Biochemist: What is the target, and where does the binder sit?

Structural biologist: It is a bacterial DNA methylase, or possibly one domain of it. The site is a mostly helical surface with a short connecting loop, and a 64-residue minibinder lays two helices against it. All structures and binding effects here are computed, not measured, and may be mistaken.

Biochemist: Here is the target sequence: MANNRLTQLEEIIAANQHHFHQTGKALKQIRDDQLFRDLLFDSFEGYVKDRWDMARSQAYRLIKAANVIDNLSPIGDGILPENEYQARILTRFTKEDQRKIWRAFIASGMALTAKNIRKYAHQTLKAKHVKKKNASVVDIISADYKTAVMAMLEQIRSAQNDDWQTTSRQAALFWLKVMKEKIIRHERQRL

The starting binder is: SRSEEVIRFIAEMFGLMEEGKDAVRDYPEGREMGRFFYDALKELLYERLRRAEEEEEEEEEEEE

Predicted starting complex, target first:
């Protein structure tokens, strides 16, 4: 096969774009197995900063991106995010949602771009937002105040990007209702 | 922008949260219960703003 200069340079670029996965897996193993202690570092964050001049956020982004690739490898028909930017779109979702989004994206036949991946992530968020909203209302009604508030806060903490605003608004409205109603009931019981 | 949208949402949320604080202003037990939620939600909202700002910085770096 003839290899011209453009092809050779494109192969270098493509290879470098895929190295994020290997780097992320290495960082994950160093963190999880505490291998940084072999060089007498007290923390993973200190290790990546001093050894590699790497920001804490960059190291965690690479680990999260590698986790996405590993989660999608069994289902992708060999089609995987080609760079960290594409993988990063999925890092904010649960493993189950990452697989759901990826299956839908592959089935669509759309070009493998961050924009198109984001489009399918957005559609999955809309469907999950409706289901999660209904479940939250039922859970809140069945629990006492402290338990309900803790459940709502955890739902906000774990919510996806589009879900978190709706979940937060629902929690604040529920809390406002509880403040107005439970304070009145509490006073009646005390009087 | 994304962070601007988050800032507008947080402002809306503080409006609701201040109304709830006002509803229990004269009730010490209600104030304590309400303060727990207020502080926890405030922290979560600001975490989301920080996340949005970080994502915008990363997108700017990649577009250069």
């Amino acid at each position: 096969m003839a290899n011209n200069r453009l092809t050779q340079l494109e192969e270098i670029i493509a290879a470098n774009q895929h190295h994020f996965h290997q780097t992320g897996k290495a960082l994950k193993q160093i963190r999880d197995d505490q291998l940084f202690r072999d060089l007498l570092f007290d923390s993973f964050e200190g290790y990546v900063k001093d050894r590699w001049d790497m920001a804490r956020s960059q190291a965690y982004r690479l680990i999260k991106a590698a986790n996405v690739i590993d989660n999608l490898s069994p289902i992708g028909d060999g089609i995987l995010p080609e760079n960290e930017y594409q993988a990063r779109i999925l890092t904010r979702f649960t493993k189950e949602d990452q697989r759901k989004i990826w299956r839908a994206f592959i089935a669509s036949g759309m070009a493998l771009t961050a924009k198109n991946i984001r489009k399918y992530a957005h559609q999955t968020l809309k469907a999950k937002h409706v289901k999660k909203k209904n479940a939250s209302v039922v859970d809140i009604i069945s629990a006492d105040y402290k338990t309900a508030v803790m459940a709502m806060l955890e739902q906000i903490r774990s919510a996806q990007n589009d879900d978190w605003q709706t979940t937060s608004r629902q929690a604040a409205l529920f809390w406002l209702k509880v403040m107005k109603e439970k304070i009145i009931r509490h006073e009646r019981q005390r009087l | 922008s994304r962070s601007e949208e988050v800032i507008r949402f947080i402002a809306e949320m503080f409006g609701l949260m201040e109304e709830g604080k006002d509803a229990v202003r004269d009730y010490p037990e209600g104030r304590e219960m309400g303060r727990f939620f207020y502080d926890a939600l405030k922290e979560l909202l600001y975490e989301r703003l920080r996340r949005a700002e970080e994502e915008e910085e990363e997108e700017e770096e990649e577009e250069e």

What does G34T do in the binder's second helix?

Structural biologist: Predicted affinity is much higher, and this becomes the working design. Glycine only grazes the target's Y145, W175 and M179, whereas threonine hydrogen-bonds to W175. The binder shifts, bringing its M33 and Y38 against W175 too, while giving up contacts from F36 to target M150 and from F37 to target A172. The gain probably comes from engaging that tryptophan more fully.

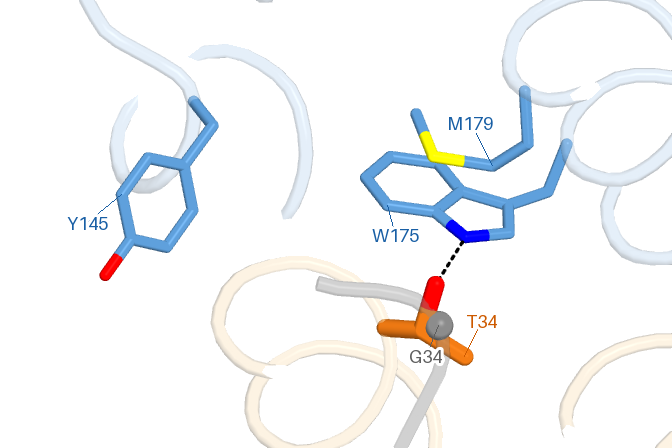
G34T beside target Y145, W175 and M179, with the old residue gray, the new one orange and target residues blue. In every panel, a dashed line is a polar contact in that particular model; the text follows the consensus of the predictions, so the two can differ.

Biochemist: What about V6A+F37V+L44V?

Structural biologist: The calculation strongly disfavors it. In the working design, V6 touches target W164, F37 nestles among target V149, M152, A171 and W175, and L44 meets target L153, I156 and R157. The variant cannot be placed reliably. Shrinking all three side chains probably removes too much hydrophobic packing, though their effects cannot be separated here.

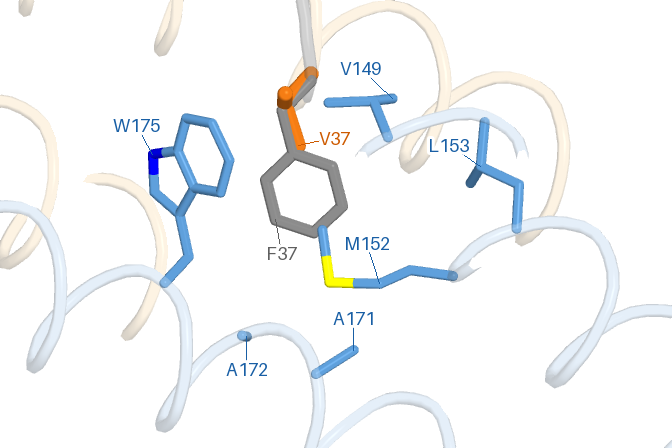
F37V laid onto the earlier pose, near target V149, M152, A171 and W175.

Biochemist: How does F9N+F36W+R48E fare?

Structural biologist: It is predicted to destabilize the complex greatly. Beforehand, F9 rests against target W164, Q165, S168 and R169, and F36 against target Y145, K146 and V149. Binder R48 lies on target W164 and hydrogen-bonds to N161 and the backbone of I156, R157 and A159. Glutamate cannot donate hydrogen bonds as arginine does, but without a dependable pose, any of these changes could be responsible.

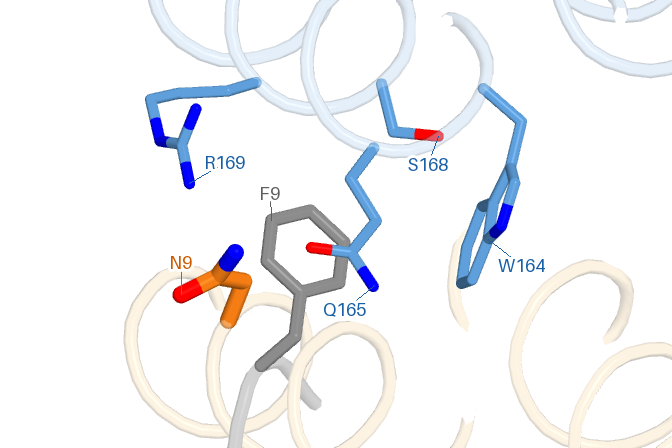
F9N laid onto the earlier pose, with target W164, Q165, S168 and R169.

Biochemist: And E12Y+M13D+R48V?

Structural biologist: Predicted affinity is far lower, and no clear binding arrangement emerges. Tyrosine lacks the charge for E12's salt bridge to target R169, aspartate puts a charge where M13 packs against target S168 and R169, and valine cannot reproduce R48's hydrogen bonds. Each is a plausible cost.

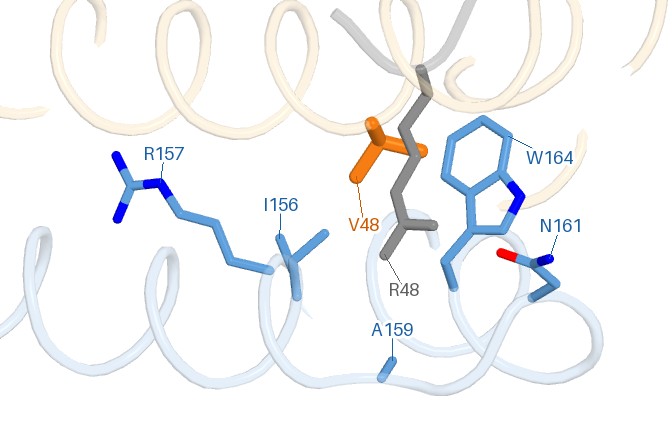
R48V overlaid on the earlier pose, near target I156, R157, A159, N161 and W164.

Biochemist: What happens with F37A alone?

Structural biologist: That change is heavily disfavored by the calculation. The variant has no trustworthy pose, but a methyl group could hardly fill the ring's space among target V149, M152, A171 and W175. I infer that F37 is a hydrophobic anchor.

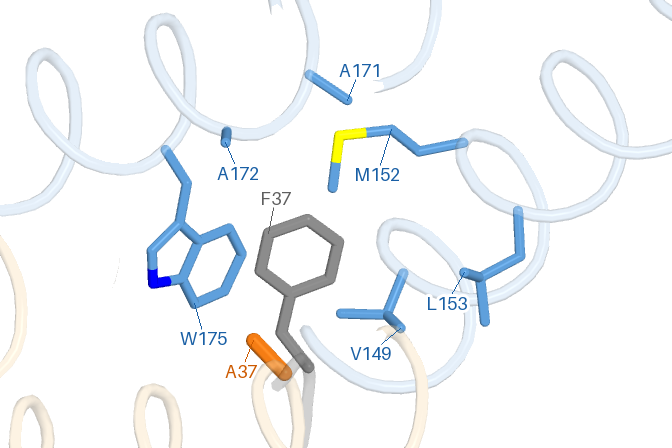
F37A on the earlier pose, among target V149, M152, A171 and W175.

Biochemist: And F9N alone?

Structural biologist: Predicted affinity is much lower, and the binder's placement becomes uncertain. Small, polar asparagine probably cannot replace the broad face that phenylalanine offers target W164 and its neighbors. This change alone could account for the earlier result with F9N+F36W+R48E, so that variant says little about its other changes.

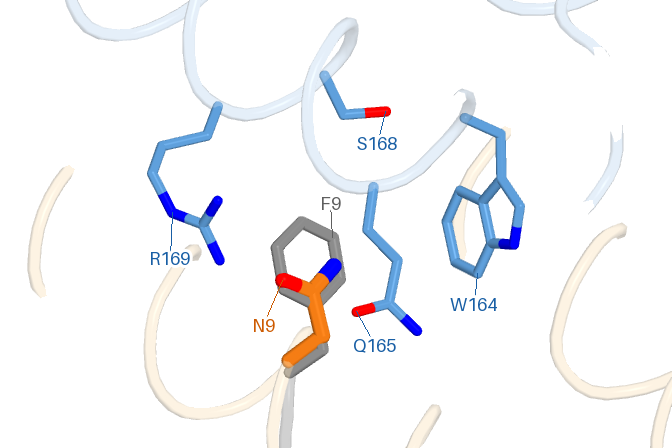
F9N superimposed on the earlier pose, beside target W164, Q165, S168 and R169.

Biochemist: What does V6A+F9H+V24T give?

Structural biologist: Predicted affinity is about the same, so the working design still carries only G34T. A6 keeps the contact with target W164, and T24 the one with target M179. H9 still packs against target W164, Q165 and R169, and adds hydrogen bonds to S168 and the Q165 backbone. Histidine and asparagine are both polar, so the flat ring may be what distinguishes them here.

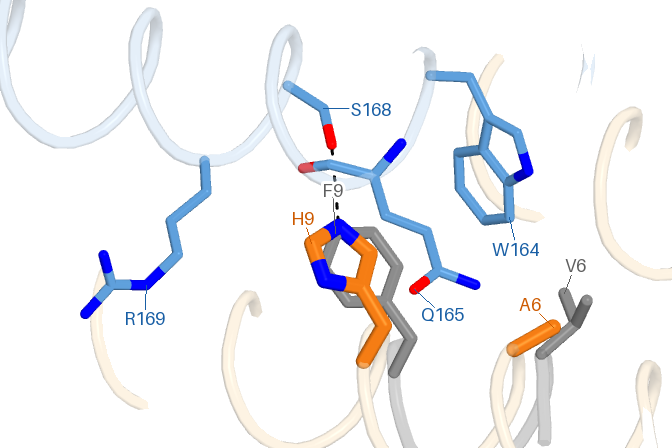
F9H and V6A with target W164, Q165, S168 and R169.

Biochemist: How about F9I+E19L+L41I?

Structural biologist: The calculation disfavors it by a wide margin. The original residues meet the target's W164 patch, L176 and L153, respectively, and the new contacts cannot be assigned with confidence. All the replacements are hydrophobic, so greasiness alone seems insufficient. Losing the ring at binder position 9 is one possible cause.

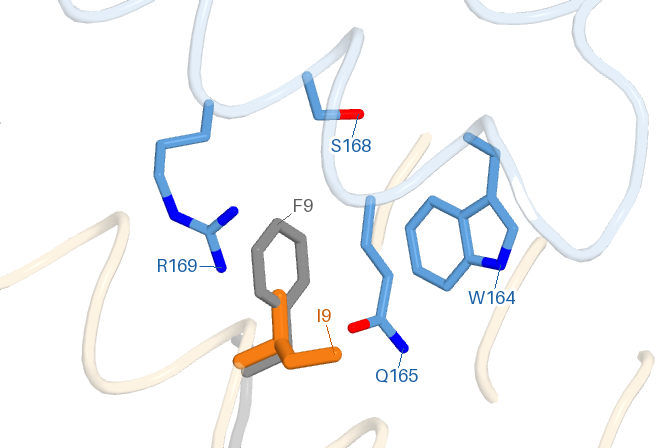
F9I laid onto the earlier pose, near target W164, Q165, S168 and R169.

Biochemist: What comes of E18N+M33Q+A40G?

Structural biologist: It is predicted to stabilize the complex, and all three changes enter the working design. M33 packs against target I141, Y145, W175 and K182; glutamine keeps the two aromatic contacts and hydrogen-bonds to K182. Binder position 18 has no persistent contact either way, G40 only skims target L153 where alanine packed, and F36 regains target M150. The new hydrogen bond is an appealing explanation, but no variant isolates it.

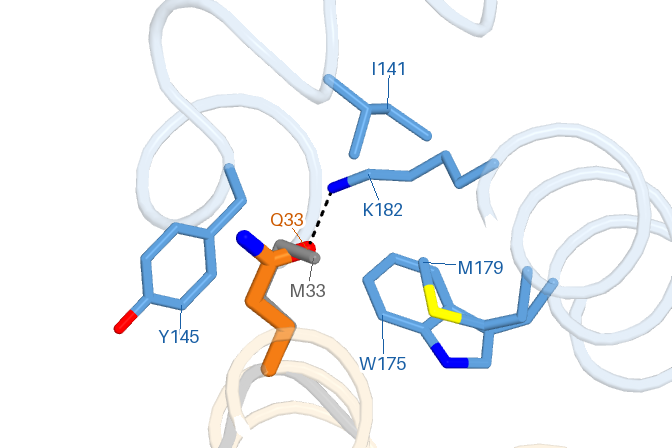
M33Q, with the old binder laid onto the new pose, near target I141, Y145, W175 and K182.

Biochemist: What about F9H+F37A+E56D?

Structural biologist: Predicted affinity is far lower than for the new working design. H9 makes its hydrogen bonds, and position 56 stays out of steady contact. A37 still reaches target V149 and W175 but loses M152, L153 and A171. Binder Q33 and T34 also lose their packing and hydrogen bond, respectively, with W175. Given its effect alone, F37A is the likeliest cause.

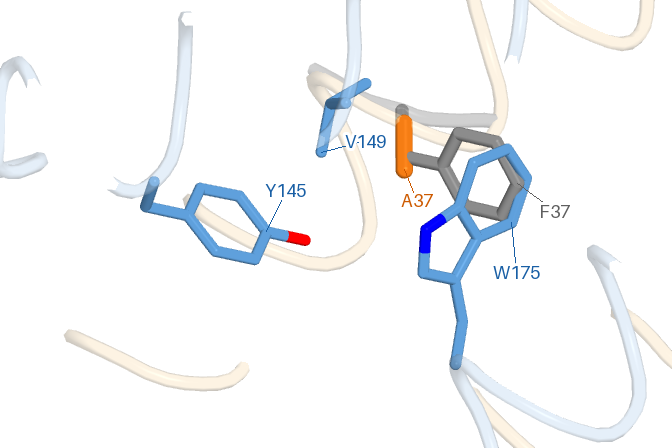
F37A, with the old binder laid onto the new pose, beside target Y145, V149 and W175.

Biochemist: And F9H+F37A+L44V?

Structural biologist: This is disfavored by the calculation, though less severely. H9 hydrogen-bonds to target R169 as well, and V44 retains leucine's contacts with target L153, I156 and R157. The binder shifts and its Y27 gains a hydrogen bond to target E187, yet A37, Q33 and T34 suffer the same losses. The added polar contacts apparently cannot make up for the missing ring.

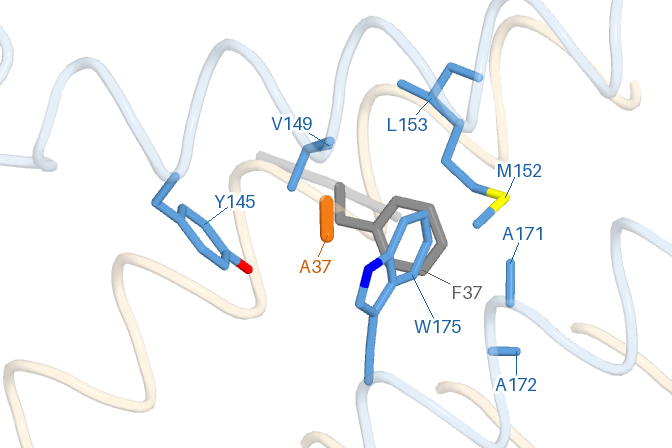
F37A among target V149, M152, L153, A171 and W175.

Biochemist: How does Q33R+Y38V+R48F do?

Structural biologist: It is predicted to destabilize the complex severely, leaving no credible pose. Binder Q33 and Y38 both lean on target W175 in the working design. Arginine at 33 might repel target K182, valine at 38 may fall short of W175, and phenylalanine at 48 cannot supply the hydrogen bonds to target A159 and N161. Their individual shares are unknown.

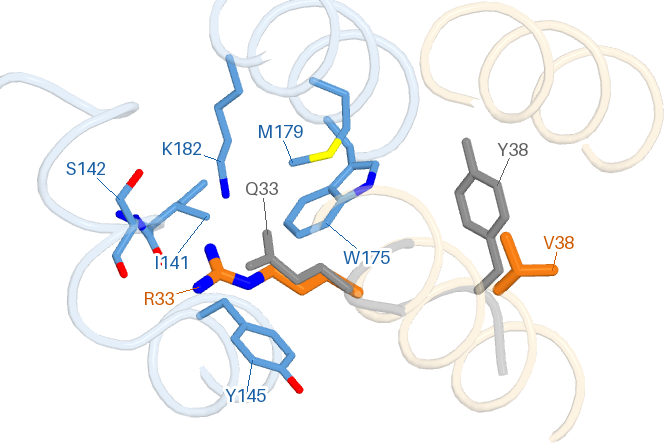
Q33R and Y38V on the earlier pose, near target Y145, W175, M179 and K182.

Biochemist: What is the effect of E29D+F36Y+L44Q?

Structural biologist: Predicted affinity is essentially unchanged, and the working design stays. D29 loses the salt bridge to target K182. Y36 keeps target Y145, K146 and V149 but not M150, while Q44 keeps target I156 and R157 but not L153. The contacts do not explain why these losses cost so little.

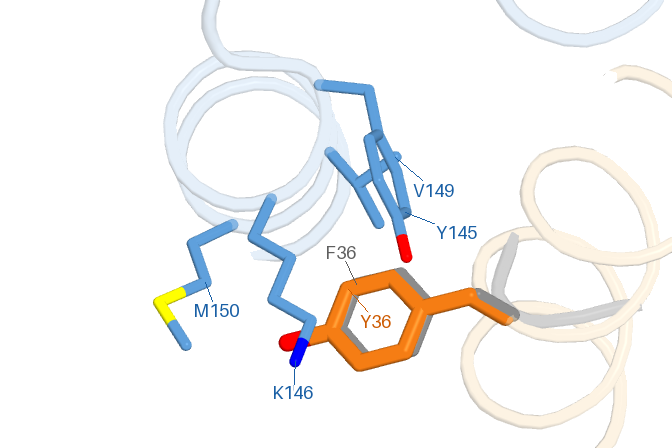
F36Y beside target Y145, K146, V149 and M150.

Biochemist: And E5S, in the first helix?

Structural biologist: The calculation neither favors nor disfavors it, so it is not kept. Both side chains merely brush target Q165, which suggests a peripheral position.

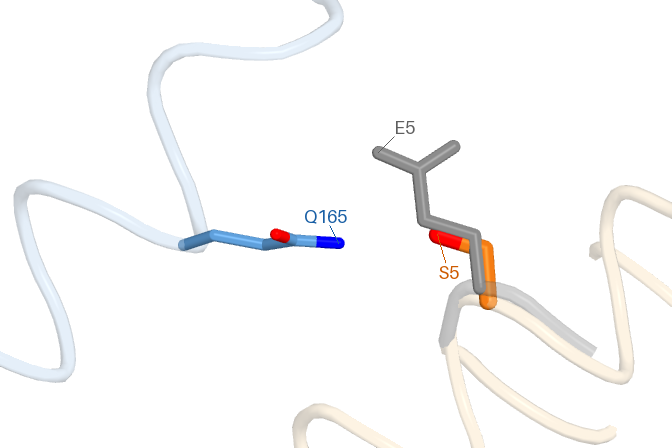
E5S next to target Q165.

Biochemist: What does F9H+G30L+E64Q do?

Structural biologist: Predicted affinity is higher, and the working design takes all three changes. Where G30 scarcely reaches target M179, leucine packs against M179, K182 and I183. H9 keeps a ring against target W164 and hydrogen-bonds to S168, R169 and the Q165 backbone. Position 64 makes no lasting contact before or after. Elsewhere, binder Y27 gains a hydrogen bond to target E187, while E29 loses its salt bridge. Leucine filling empty space and histidine adding polar contacts may both contribute.

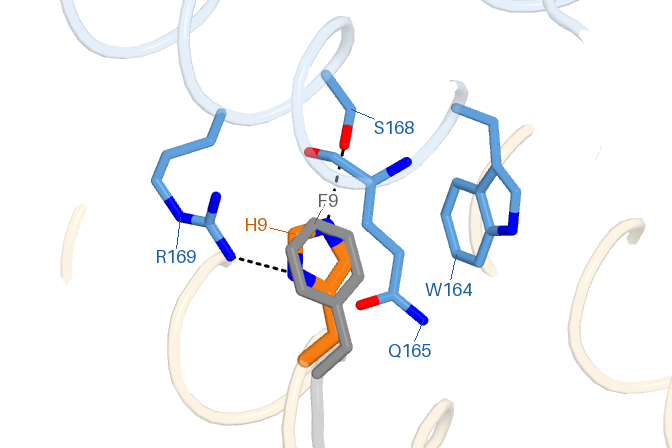
F9H with target W164, Q165, S168 and R169.

Biochemist: Which design comes out best overall?

Structural biologist: The one carrying F9H+E18N+G30L+M33Q+G34T+A40G+E64Q. Its predicted affinity is much higher than the starting binder's, and its interface is modelled with confidence.

Its sequence is: SRSEEVIRHIAEMFGLMNEGKDAVRDYPELREQTRFFYDGLKELLYERLRRAEEEEEEEEEEEQ

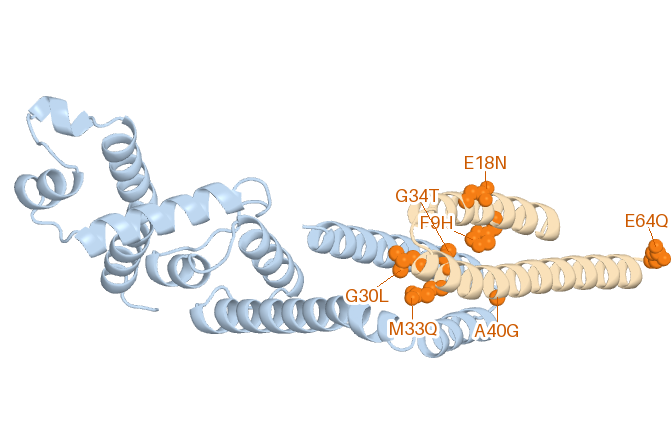
The whole final complex, with the target pale blue, the binder pale orange and side chains that differ from the start as orange spheres.

Biochemist: So what does this target want from a binder?

Structural biologist: The predictions favor two ring anchors: phenylalanine at binder position 37, in the hydrophobic patch between target V149 and W175, and phenylalanine or histidine at 9, against target W164. They also favor threonine over glycine at 34, where it hydrogen-bonds to target W175. Single changes support the importance of all three positions.

With less certainty, since the evidence comes from combined changes, they favor leucine at 30 against target M179 and I183, glutamine at 33 reaching target K182, and arginine at 48 donating hydrogen bonds to the target's loop. Binder positions 5, 6, 24, 29, 36 and 44 appear more forgiving. Avoid shrinking the anchor at 37 or removing the ring at 9, and be wary of replacing the arginine at 48.